The starting design was an antibody Fv modelled against the addiction module antidote protein of the HigA family, from Pseudomonadota. All structures and effects here were computed, and none was confirmed by experiment.

Target sequence: MTAAAHHPGGVLAQRLEAVGVSPTELARQLGVPANRVTQIINGKRGVTGDSALRFAHWFGDAPEFWMNLQSRYDLELAEAESGRAIRSLPTGPAVRGHKPNRHVKST

Starting design: VH: QVQLVQSGAEVKKPGSSVKVSCKASGGTSRRYLISWVRQAPGQGLEYLGWINIDYGVTKYNEKFKGRVTITADKSTSTAYMELSSLRSEDTAVYYCARQDLPFLKLDFPEYWGQGTMVTVSS VL: DVVMTQSPLSLPVTLGQPASISCRSSQSLLEYLYYEYLYWFQQRPGQSPRRLIYKASNRDSGVPDRFSGSGSGTDFTLKISRVEAEDVGVYYCMQTLQFPYTFGQGTKLEIK

In silico complex, binder last:
């Protein structure tokens, strides 16, 4: 239920502090408005694919790192807001010849 | 290839200061962090702090607050660590270490200087 | 501060035999289910530390494949599949998740 604590902006802020770079300076180097970076850090703005590509380039990550942080945050928020209502909805038919895996696939 | 060359050994009296230099050369990145780590004789490694060479931003281990100052001269690619109010417990080999930008991996630290022995004795 | 605890502190090994060094942290080193901020260094006698393993399991460039790192969360292991004479030295684990960055006490590897 603590969705706000897992916002990707927390990771961004922590990484910038670890290397002594201000959010404003990162924005300058990425060619984006400063408030785009500061709003992400403050949890007021999500990480888009464009932001993920720019952060990943600068830090040397795979872009998927940033997108996965955002996806996890989005799911946590949605669960907190609508999880019970969604679970009361019908499910679709089983996949022909195979049932869905009950846990996350390792592939 | 990156090289870090440190200044020579120093013998100091208690209560004085020491300033150790670390000159970086080589490598493809102009932007990097320099960290300072020490090792007392027969002991393990202890982290002092770092400086971002590009921006002059520093961070210090609170254990050394008020006694350690890390600076850099970007024009000469040289970082400095000054430790004041020296005590016999500060006798150690002082290492600088470097992590290059951009951060293809947040790997720390990649390159090490040869170490500088600082001996504090009466 | 995050406390890093190594065992054993002294590790005599016969040439050609495997060695294993354990490192435990006082808190998880996992950044949001992706990266383990755990590093292994080798310090040969009279030399500066040298990075062997970054982010728990990734071997640094030029490090022989007989070295491997594993583990997650709070428990990490450095293994040497076949110890060679040049492997003598002290091995340190280090965390960089939380400042100040901290090292284990070191494990002195010696040839019996």
């Amino acid at each position: 239920m603590t969705a706000a604590a897992h916002h990707p902006g927390g990771v961004l802020a922590q990484r910038l502090e670890a290397v002594g770079v201000s959010p404003t300076e990162l924005a300058r180097q990425l060619g984006v408005p400063a408030n785009r970076v500061t709003q992400i850090i403050n949890g007021k703005r999500g990480v888009t694919g464009d932001s993920a590509l720019r952060f990943a380039h600068w830090f040397g990550d795979a872009p998927e790192f940033w997108m996965n942080l955002q996806s996890r945050y989005d799911l946590e928020l949605a669960e907190a807001e609508s999880g019970r209502a969604i679970r009361s909805l019908p499910t679709g038919p089983a996949v022909r010849g195979h049932k869905p895996n009950r846990h996350v696939k390792s592939t | 290839q990156v090289q870090l060359v440190q200044s020579g050994a120093e013998v100091k009296k208690p209560g004085s200061s020491v300033k150790v230099s670390c000159k970086a050369s080589g490598g493809t990145s102009r932007r990097y962090l320099i960290s300072w780590v020490r090792q007392a004789p027969g002991q393990g490694l202890e982290y002092l702090g770092w400086i971002n060479i590009d921006y002059g931003v520093t961070k210090y281990n609170e254990k050394f607050k008020g006694r350690v100052t890390i600076t850099a001269d970007k024009s000469t690619s040289t970082a400095y660590m000054e430790l004041s109010s020296l005590r016999s417990e500060d006798t150690a080999v002082y290492y600088c270490a470097r992590q290059d930008l951009p951060f293809l991996k947040l790997d720390f630290p990649e390159y090490w200087g040869q170490g500088t022995m600082v001996t504090v004795s009466s | 501060d995050v406390v890093m605890t190594q065992s054993p502190l002294s590790l005599p090994v016969t040439l050609g035999q495997p060695a294993s060094i354990s490192c435990r942290s006082s808190q998880s080193l996992l950044e949001y289910l992706y990266y383990e901020y755990l590093y292994w260094f080798q310090q040969r006698p009279g030399q500066s530390p040298r990075r062997l393993i970054y982010k728990a399991s990734n071997r640094d460039s030029g490090v022989p494949d007989r070295f491997s790192g594993s583990g997650s969360g709070t428990d990490f292991t450095l293994k040497i599949s076949r110890v060679e004479a040049e492997d003598v030295g002290v091995y340190y684990c280090m965390q960089t998740l939380q400042f100040p960055y901290t090292f284990g006490q070191g494990t002195k590897l010696e040839i019996k």

The prefixes H: and L: mark the antibody's heavy and light chains, each numbered sequentially. Unprefixed residues belong to the target.

CDR-H2 covered the end of a target helix and the turn beyond it. H:Trp50 lay across Ala18, Val19 and Gly20, H:Asn52 hydrogen-bonded to the Val19 backbone, H:Tyr55 reached Val21, Glu25 and Gln29, and H:Lys59 paired with Glu17. In CDR-H3, H:Phe103 rested against Trp58 and Phe59. CDR-L1 supplied a salt bridge from L:Glu31 to Arg15 and a cluster of tyrosines around Phe65, Asn68 and Leu69.

## Mutant 1

H:p.Arg31Lys with H:p.Phe103Trp left predicted binding about level, and the start remained the working design. The lysine lost the arginine's hydrogen bond to Gln29. The tryptophan kept Trp58 but gave up Phe59 and a backbone hydrogen bond with Gly60, suggesting that these contacts were dispensable.

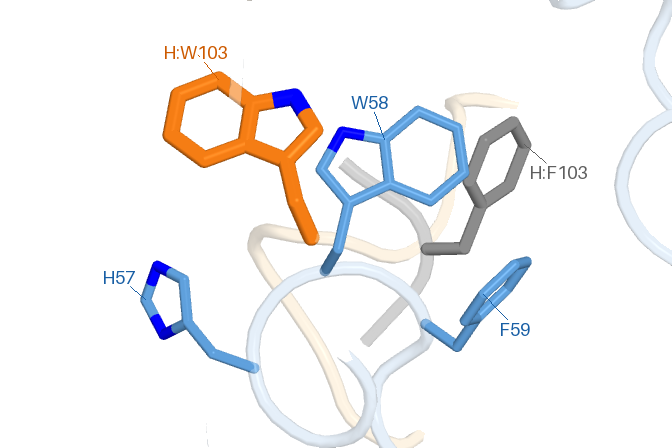
H:p.Phe103Trp near His57, Trp58 and Phe59, with the old binder laid onto the new pose (old side chain gray, new orange, target residues blue). Dashes in these pictures mark polar contacts in a single prediction; the text goes by what most predictions agree on, which may be fewer bonds.

## Mutant 2

H:p.Tyr55Arg with L:p.Tyr101Phe was predicted to diminish binding sharply. H:Tyr55 had combined ring packing with hydrogen bonds to Glu25 and Gln29, whereas L:Tyr101 only grazed Ala18. That makes the heavy-chain edit the likelier cause, although the mutant could not be placed reliably.

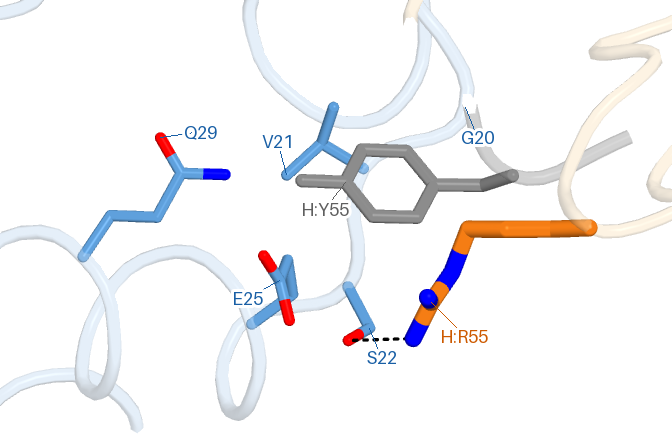
H:p.Tyr55Arg beside Val21, Glu25 and Gln29.

## Mutant 3

H:p.Asn52Phe and L:p.Tyr37Gln made a far poorer predicted binder, with an uncertain pose. Phenylalanine cannot reproduce the asparagine's hydrogen bond to the Val19 backbone, and glutamine may be too short to bond with Arg15 as the tyrosine had.

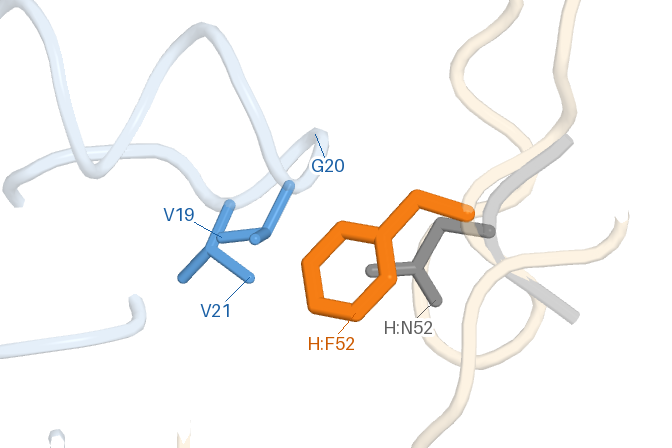
H:p.Asn52Phe near Val19, Gly20 and Val21, with the mutant laid onto the earlier pose.

## Mutant 4

H:p.Val57Thr with H:p.Leu101Tyr was predicted to boost binding, and both edits entered the working design. Threonine, similar in shape to valine, stayed against Gly20 and added a hydrogen bond to its backbone. Where the leucine had made no lasting contact, H:Tyr101 reached the hydrophobic patch of Val19, Val21 and Trp58. Either gain could have contributed.

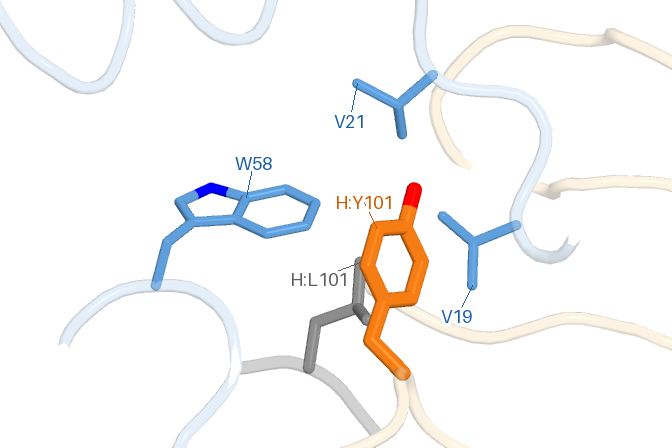
H:p.Leu101Tyr with Val19, Val21 and Trp58.

## Mutant 5

The reversion H:p.Tyr101Leu, paired with H:p.Pro102Leu, gave a poorer predicted binder. The tyrosine's packing disappeared. H:Leu102 met Ala18, and hydrogen bonds formed from H:Arg31 to the Trp58 backbone and from L:Tyr37 to Arg15, but these apparently did not compensate.

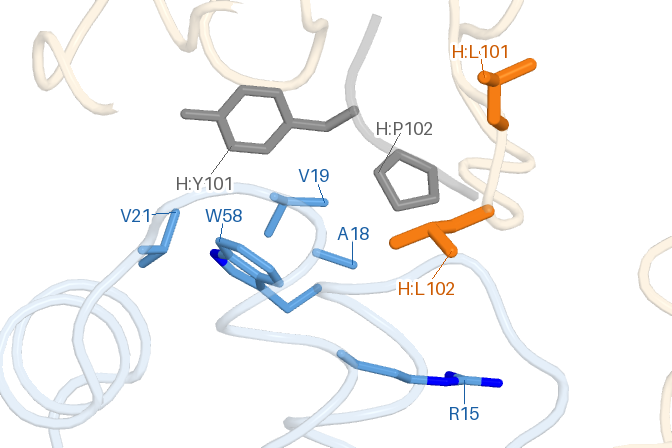
H:p.Tyr101Leu and H:p.Pro102Leu near Ala18, Val19, Val21 and Trp58.

## Mutant 6

H:p.Phe103His and L:p.Tyr101Asp greatly diminished predicted binding. H:Phe103 had by now settled against Gly60, and histidine exchanged that packing for a backbone hydrogen bond with Trp58. The aspartate found no stable partner, and CDR-L1 contacts shifted, breaking the bond from L:Tyr34 to Asn68. An unpaired charge near the interface may have been costly.

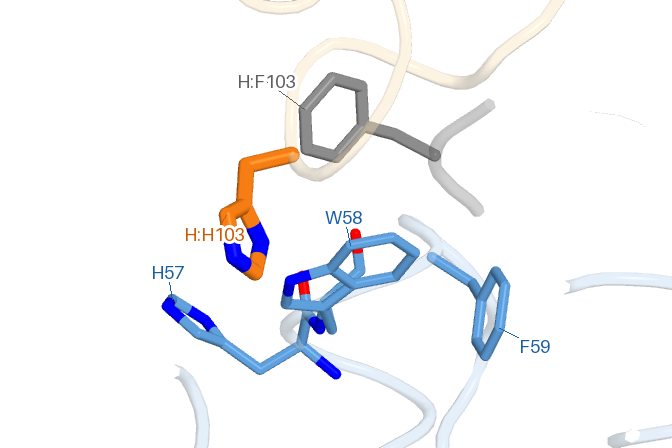
H:p.Phe103His near His57, Trp58 and Phe59, with the old binder laid onto the new pose.

## Mutant 7

With H:p.Trp50Asp and H:p.Thr57His, the Fv was a much poorer predicted binder. No dependable pose emerged. A small, charged aspartate presumably could not cover Ala18 through Gly20 as the indole had, and histidine may have disrupted the threonine's bond to the Gly20 backbone.

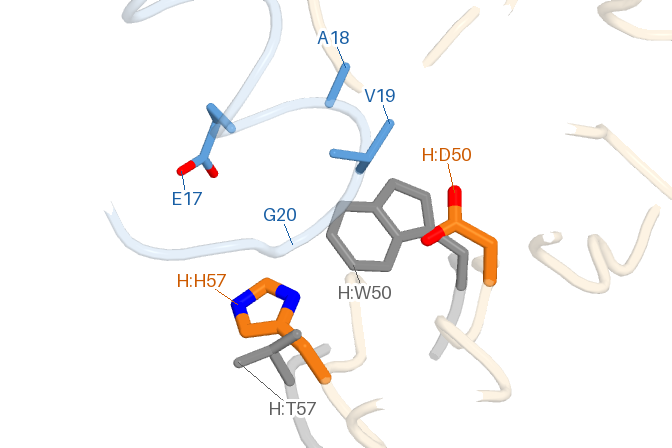
H:p.Trp50Asp and H:p.Thr57His beside Glu17 through Gly20.

## Mutant 8

L:p.Tyr34Arg with L:p.Tyr101Phe was predicted to diminish binding greatly. Arginine stayed on Phe65 but lost the hydrogen bond to Asn68, while L:Phe101 made no consistent contact. Nearby, L:Leu33 gained packing and L:Tyr35 left Phe65, so the arginine may have unsettled the loop.

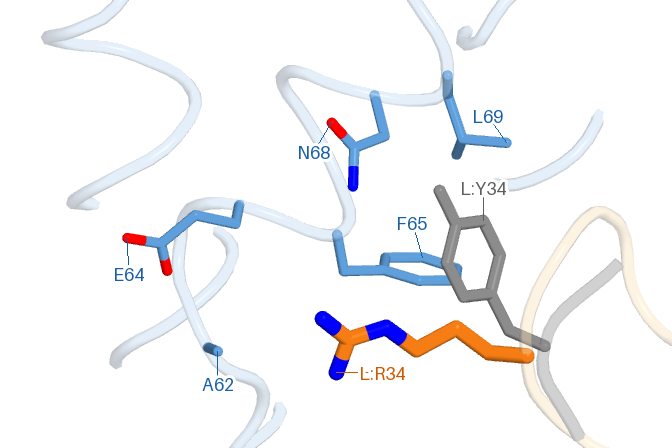
L:p.Tyr34Arg near Glu64, Phe65 and Asn68.

## Mutant 9

H:p.Tyr55Arg and H:p.Tyr101Ala produced a far poorer predicted binder. Its placement was too uncertain to read contacts from. Both rings had touched Val21, and removing them together probably stripped much of the cover from that hydrophobic patch.

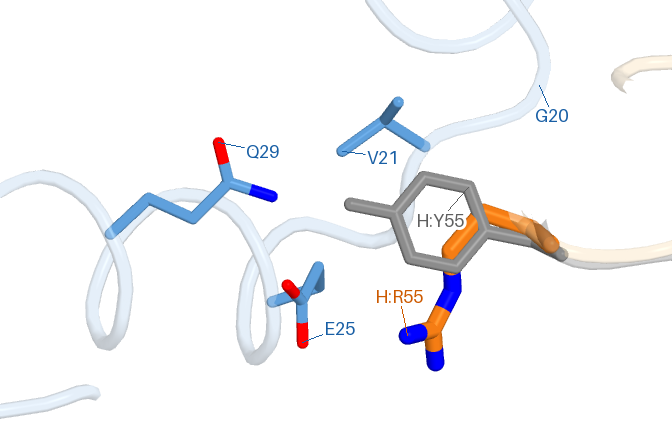
H:p.Tyr55Arg with Gly20, Val21, Glu25 and Gln29.

## Mutant 10

After H:p.Leu33Phe and H:p.Tyr55Phe, predicted binding diminished steeply. H:Phe55 preserved the ring packing but, lacking a hydroxyl, lost the hydrogen bonds to Glu25 and Gln29. H:Phe33 still met Val19, yet H:Tyr101 left Val19 and Val21, perhaps crowded out by the larger residue. Either loss could explain the result.

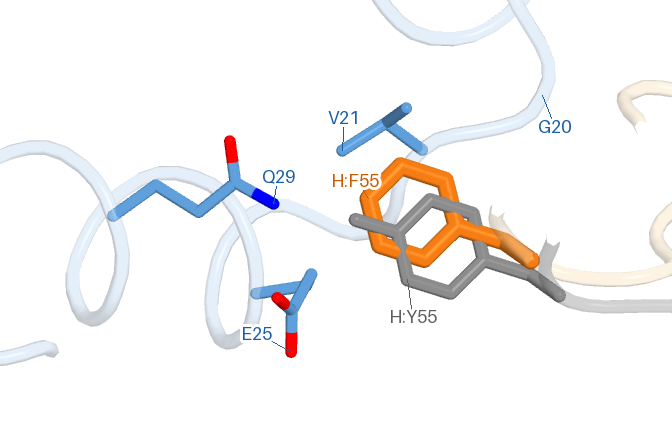
H:p.Tyr55Phe beside Val21, Glu25 and Gln29.

## Mutant 11

H:p.Tyr55Arg with L:p.Leu30Ile was a poorer predicted binder. Arginine formed a salt bridge with Glu25 but gave up Val21 and Gln29, while the isoleucine merely brushed Thr107. Charge pairing seemed an inadequate substitute for tyrosine's mix of packing and hydrogen bonding.

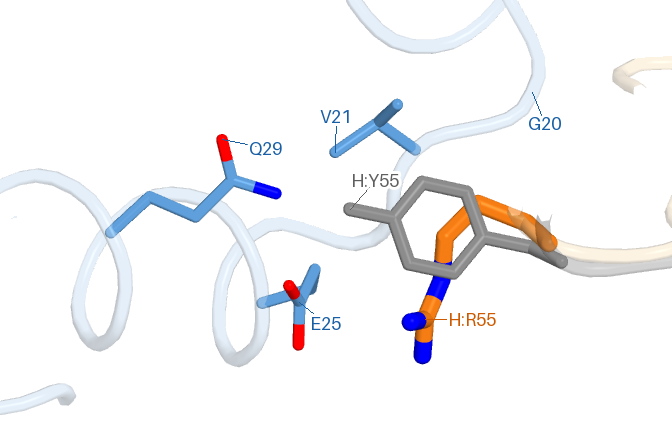
H:p.Tyr55Arg near Val21, Glu25 and Gln29.

## Mutant 12

H:p.Arg31Met and H:p.Trp50Ile were predicted to diminish binding severely, and no trustworthy pose resulted. H:Arg31 had only skimmed Gln29 and Trp58, so suspicion falls on the loss of H:Trp50. Isoleucine is hydrophobic but lacks a broad, flat face to lay over the turn.

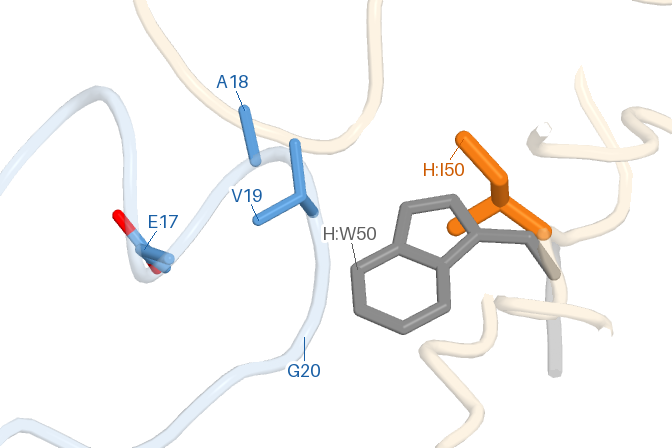
H:p.Trp50Ile beside Glu17 through Gly20.

## Mutant 13

H:p.Leu104His with L:p.Tyr37His left predicted binding essentially unchanged, and neither edit was kept. H:His104, like the leucine, made only glancing contact around Phe59. L:His37 lost what had become a faint touch on Arg15. Both positions appeared peripheral.

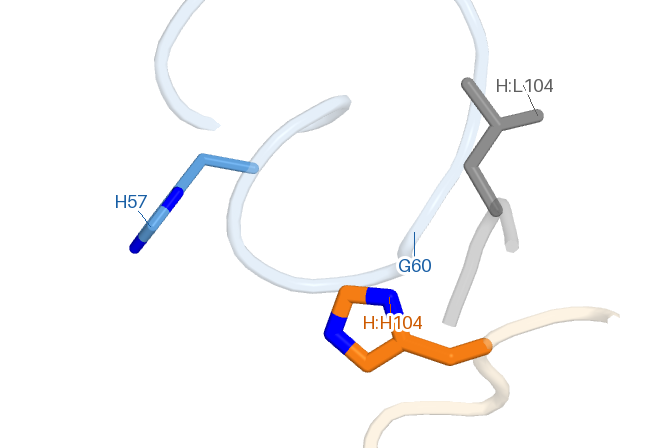
H:p.Leu104His near His57 and Gly60, with the old binder laid onto the new pose.

## Mutant 14

L:p.Leu97Phe and L:p.Gln98His gave a better predicted binder, which became the working design. The leucine had scarcely reached Gln14, whereas phenylalanine lay against it and hydrogen-bonded to it through its own backbone. Neither L:Gln98 nor L:His98 engaged the target steadily. The contacts point to L:Phe97, although the edits were never separated.

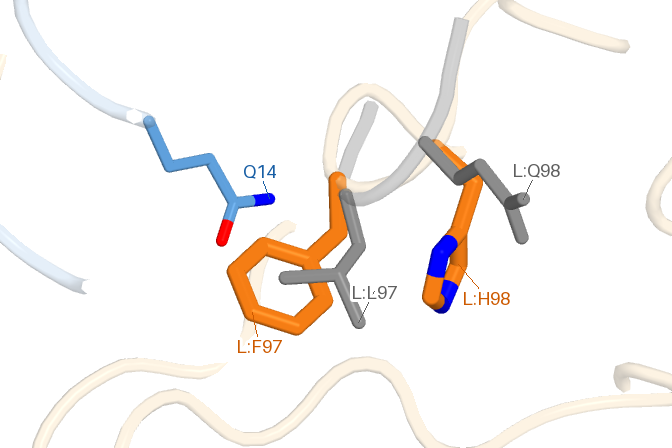
L:p.Leu97Phe and L:p.Gln98His with Gln14.

## Mutant 15

H:p.Trp50Tyr with H:p.Pro102Trp diminished predicted binding. Tyrosine kept the packing across Ala18 through Gly20 and added hydrogen bonds to the Glu17 and Gly20 backbones. However, H:Pro102 had come to rest on Trp58 and Phe59, and its replacement hardly reached Trp58. Losing proline's fit and rigidity may have outweighed the new bonds.

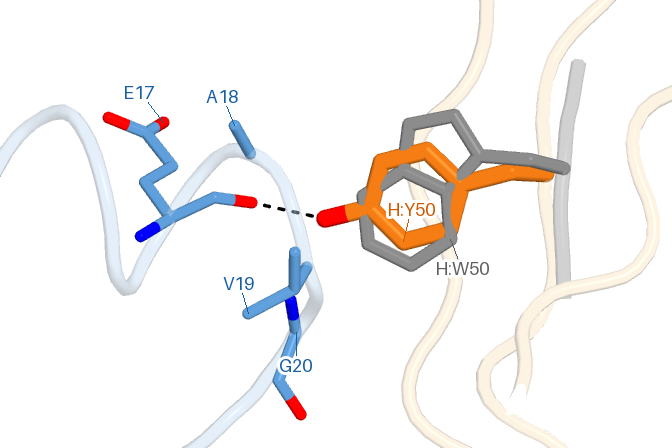
H:p.Trp50Tyr beside Glu17 through Gly20.

## Mutant 16

L:p.Tyr32Gly and L:p.Tyr34Glu were predicted to boost binding, and both were kept. Glycine surrendered packing against His6, Val11 and Leu69. Glutamate retained Phe65 but lost the bond to Asn68, while L:Tyr35 gained packing against Asp61. These changes, mostly losses, do not explain the improvement.

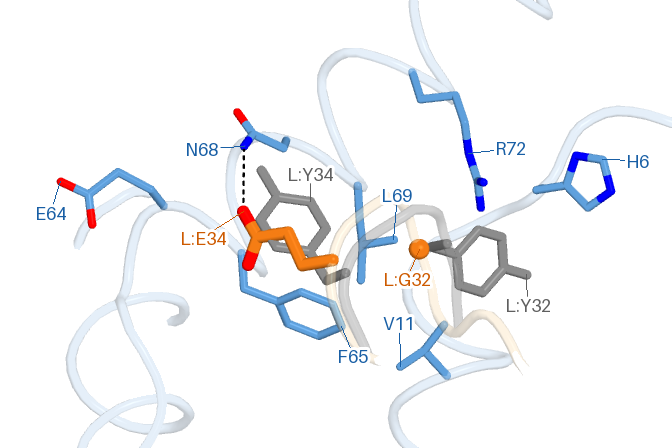
L:p.Tyr32Gly and L:p.Tyr34Glu near Val11, Phe65, Asn68 and Leu69.

## The resulting design

Mutant 16 was the best overall and a far better predicted binder than the start, with moderate confidence in its modelled interface. It carried H:p.Val57Thr, H:p.Leu101Tyr, L:p.Tyr32Gly, L:p.Tyr34Glu, L:p.Leu97Phe and L:p.Gln98His.

Final sequence: VH: QVQLVQSGAEVKKPGSSVKVSCKASGGTSRRYLISWVRQAPGQGLEYLGWINIDYGTTKYNEKFKGRVTITADKSTSTAYMELSSLRSEDTAVYYCARQDYPFLKLDFPEYWGQGTMVTVSS VL: DVVMTQSPLSLPVTLGQPASISCRSSQSLLEGLEYEYLYWFQQRPGQSPRRLIYKASNRDSGVPDRFSGSGSGTDFTLKISRVEAEDVGVYYCMQTFHFPYTFGQGTKLEIK

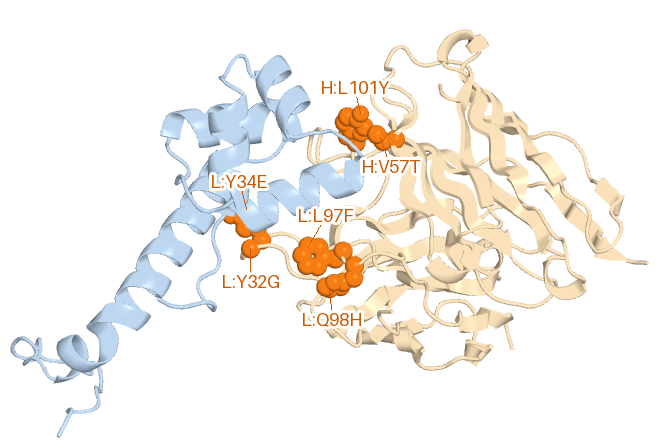
The final complex, with the target pale blue, the binder pale orange and side chains that differ from the start as orange spheres.

## What the target wants

The predictions favor aromatic cover over Ala18 through Val21, edged with hydrogen bonds. That means a broad ring at H:50, tyrosine at H:55 for Glu25 and Gln29, tyrosine at H:101 spanning Val19 and Trp58, and small polar residues at H:52 and H:57 for the exposed backbone. The salt bridges from H:Lys59 to Glu17 and L:Glu31 to Arg15 were present in the final design but never tested. On the light chain, the favored design set phenylalanine at L:97 against Gln14 and tolerated glycine at L:32 with glutamate at L:34.

Because edits came in pairs, individual effects remain inferences. With that caution, the predictions argue against non-aromatic residues at H:50, replacing H:Tyr55, shrinking H:Tyr101, adding bulk at H:33, H:52, H:57 or H:102, placing arginine at L:34, and altering L:Tyr101 despite its slight contact.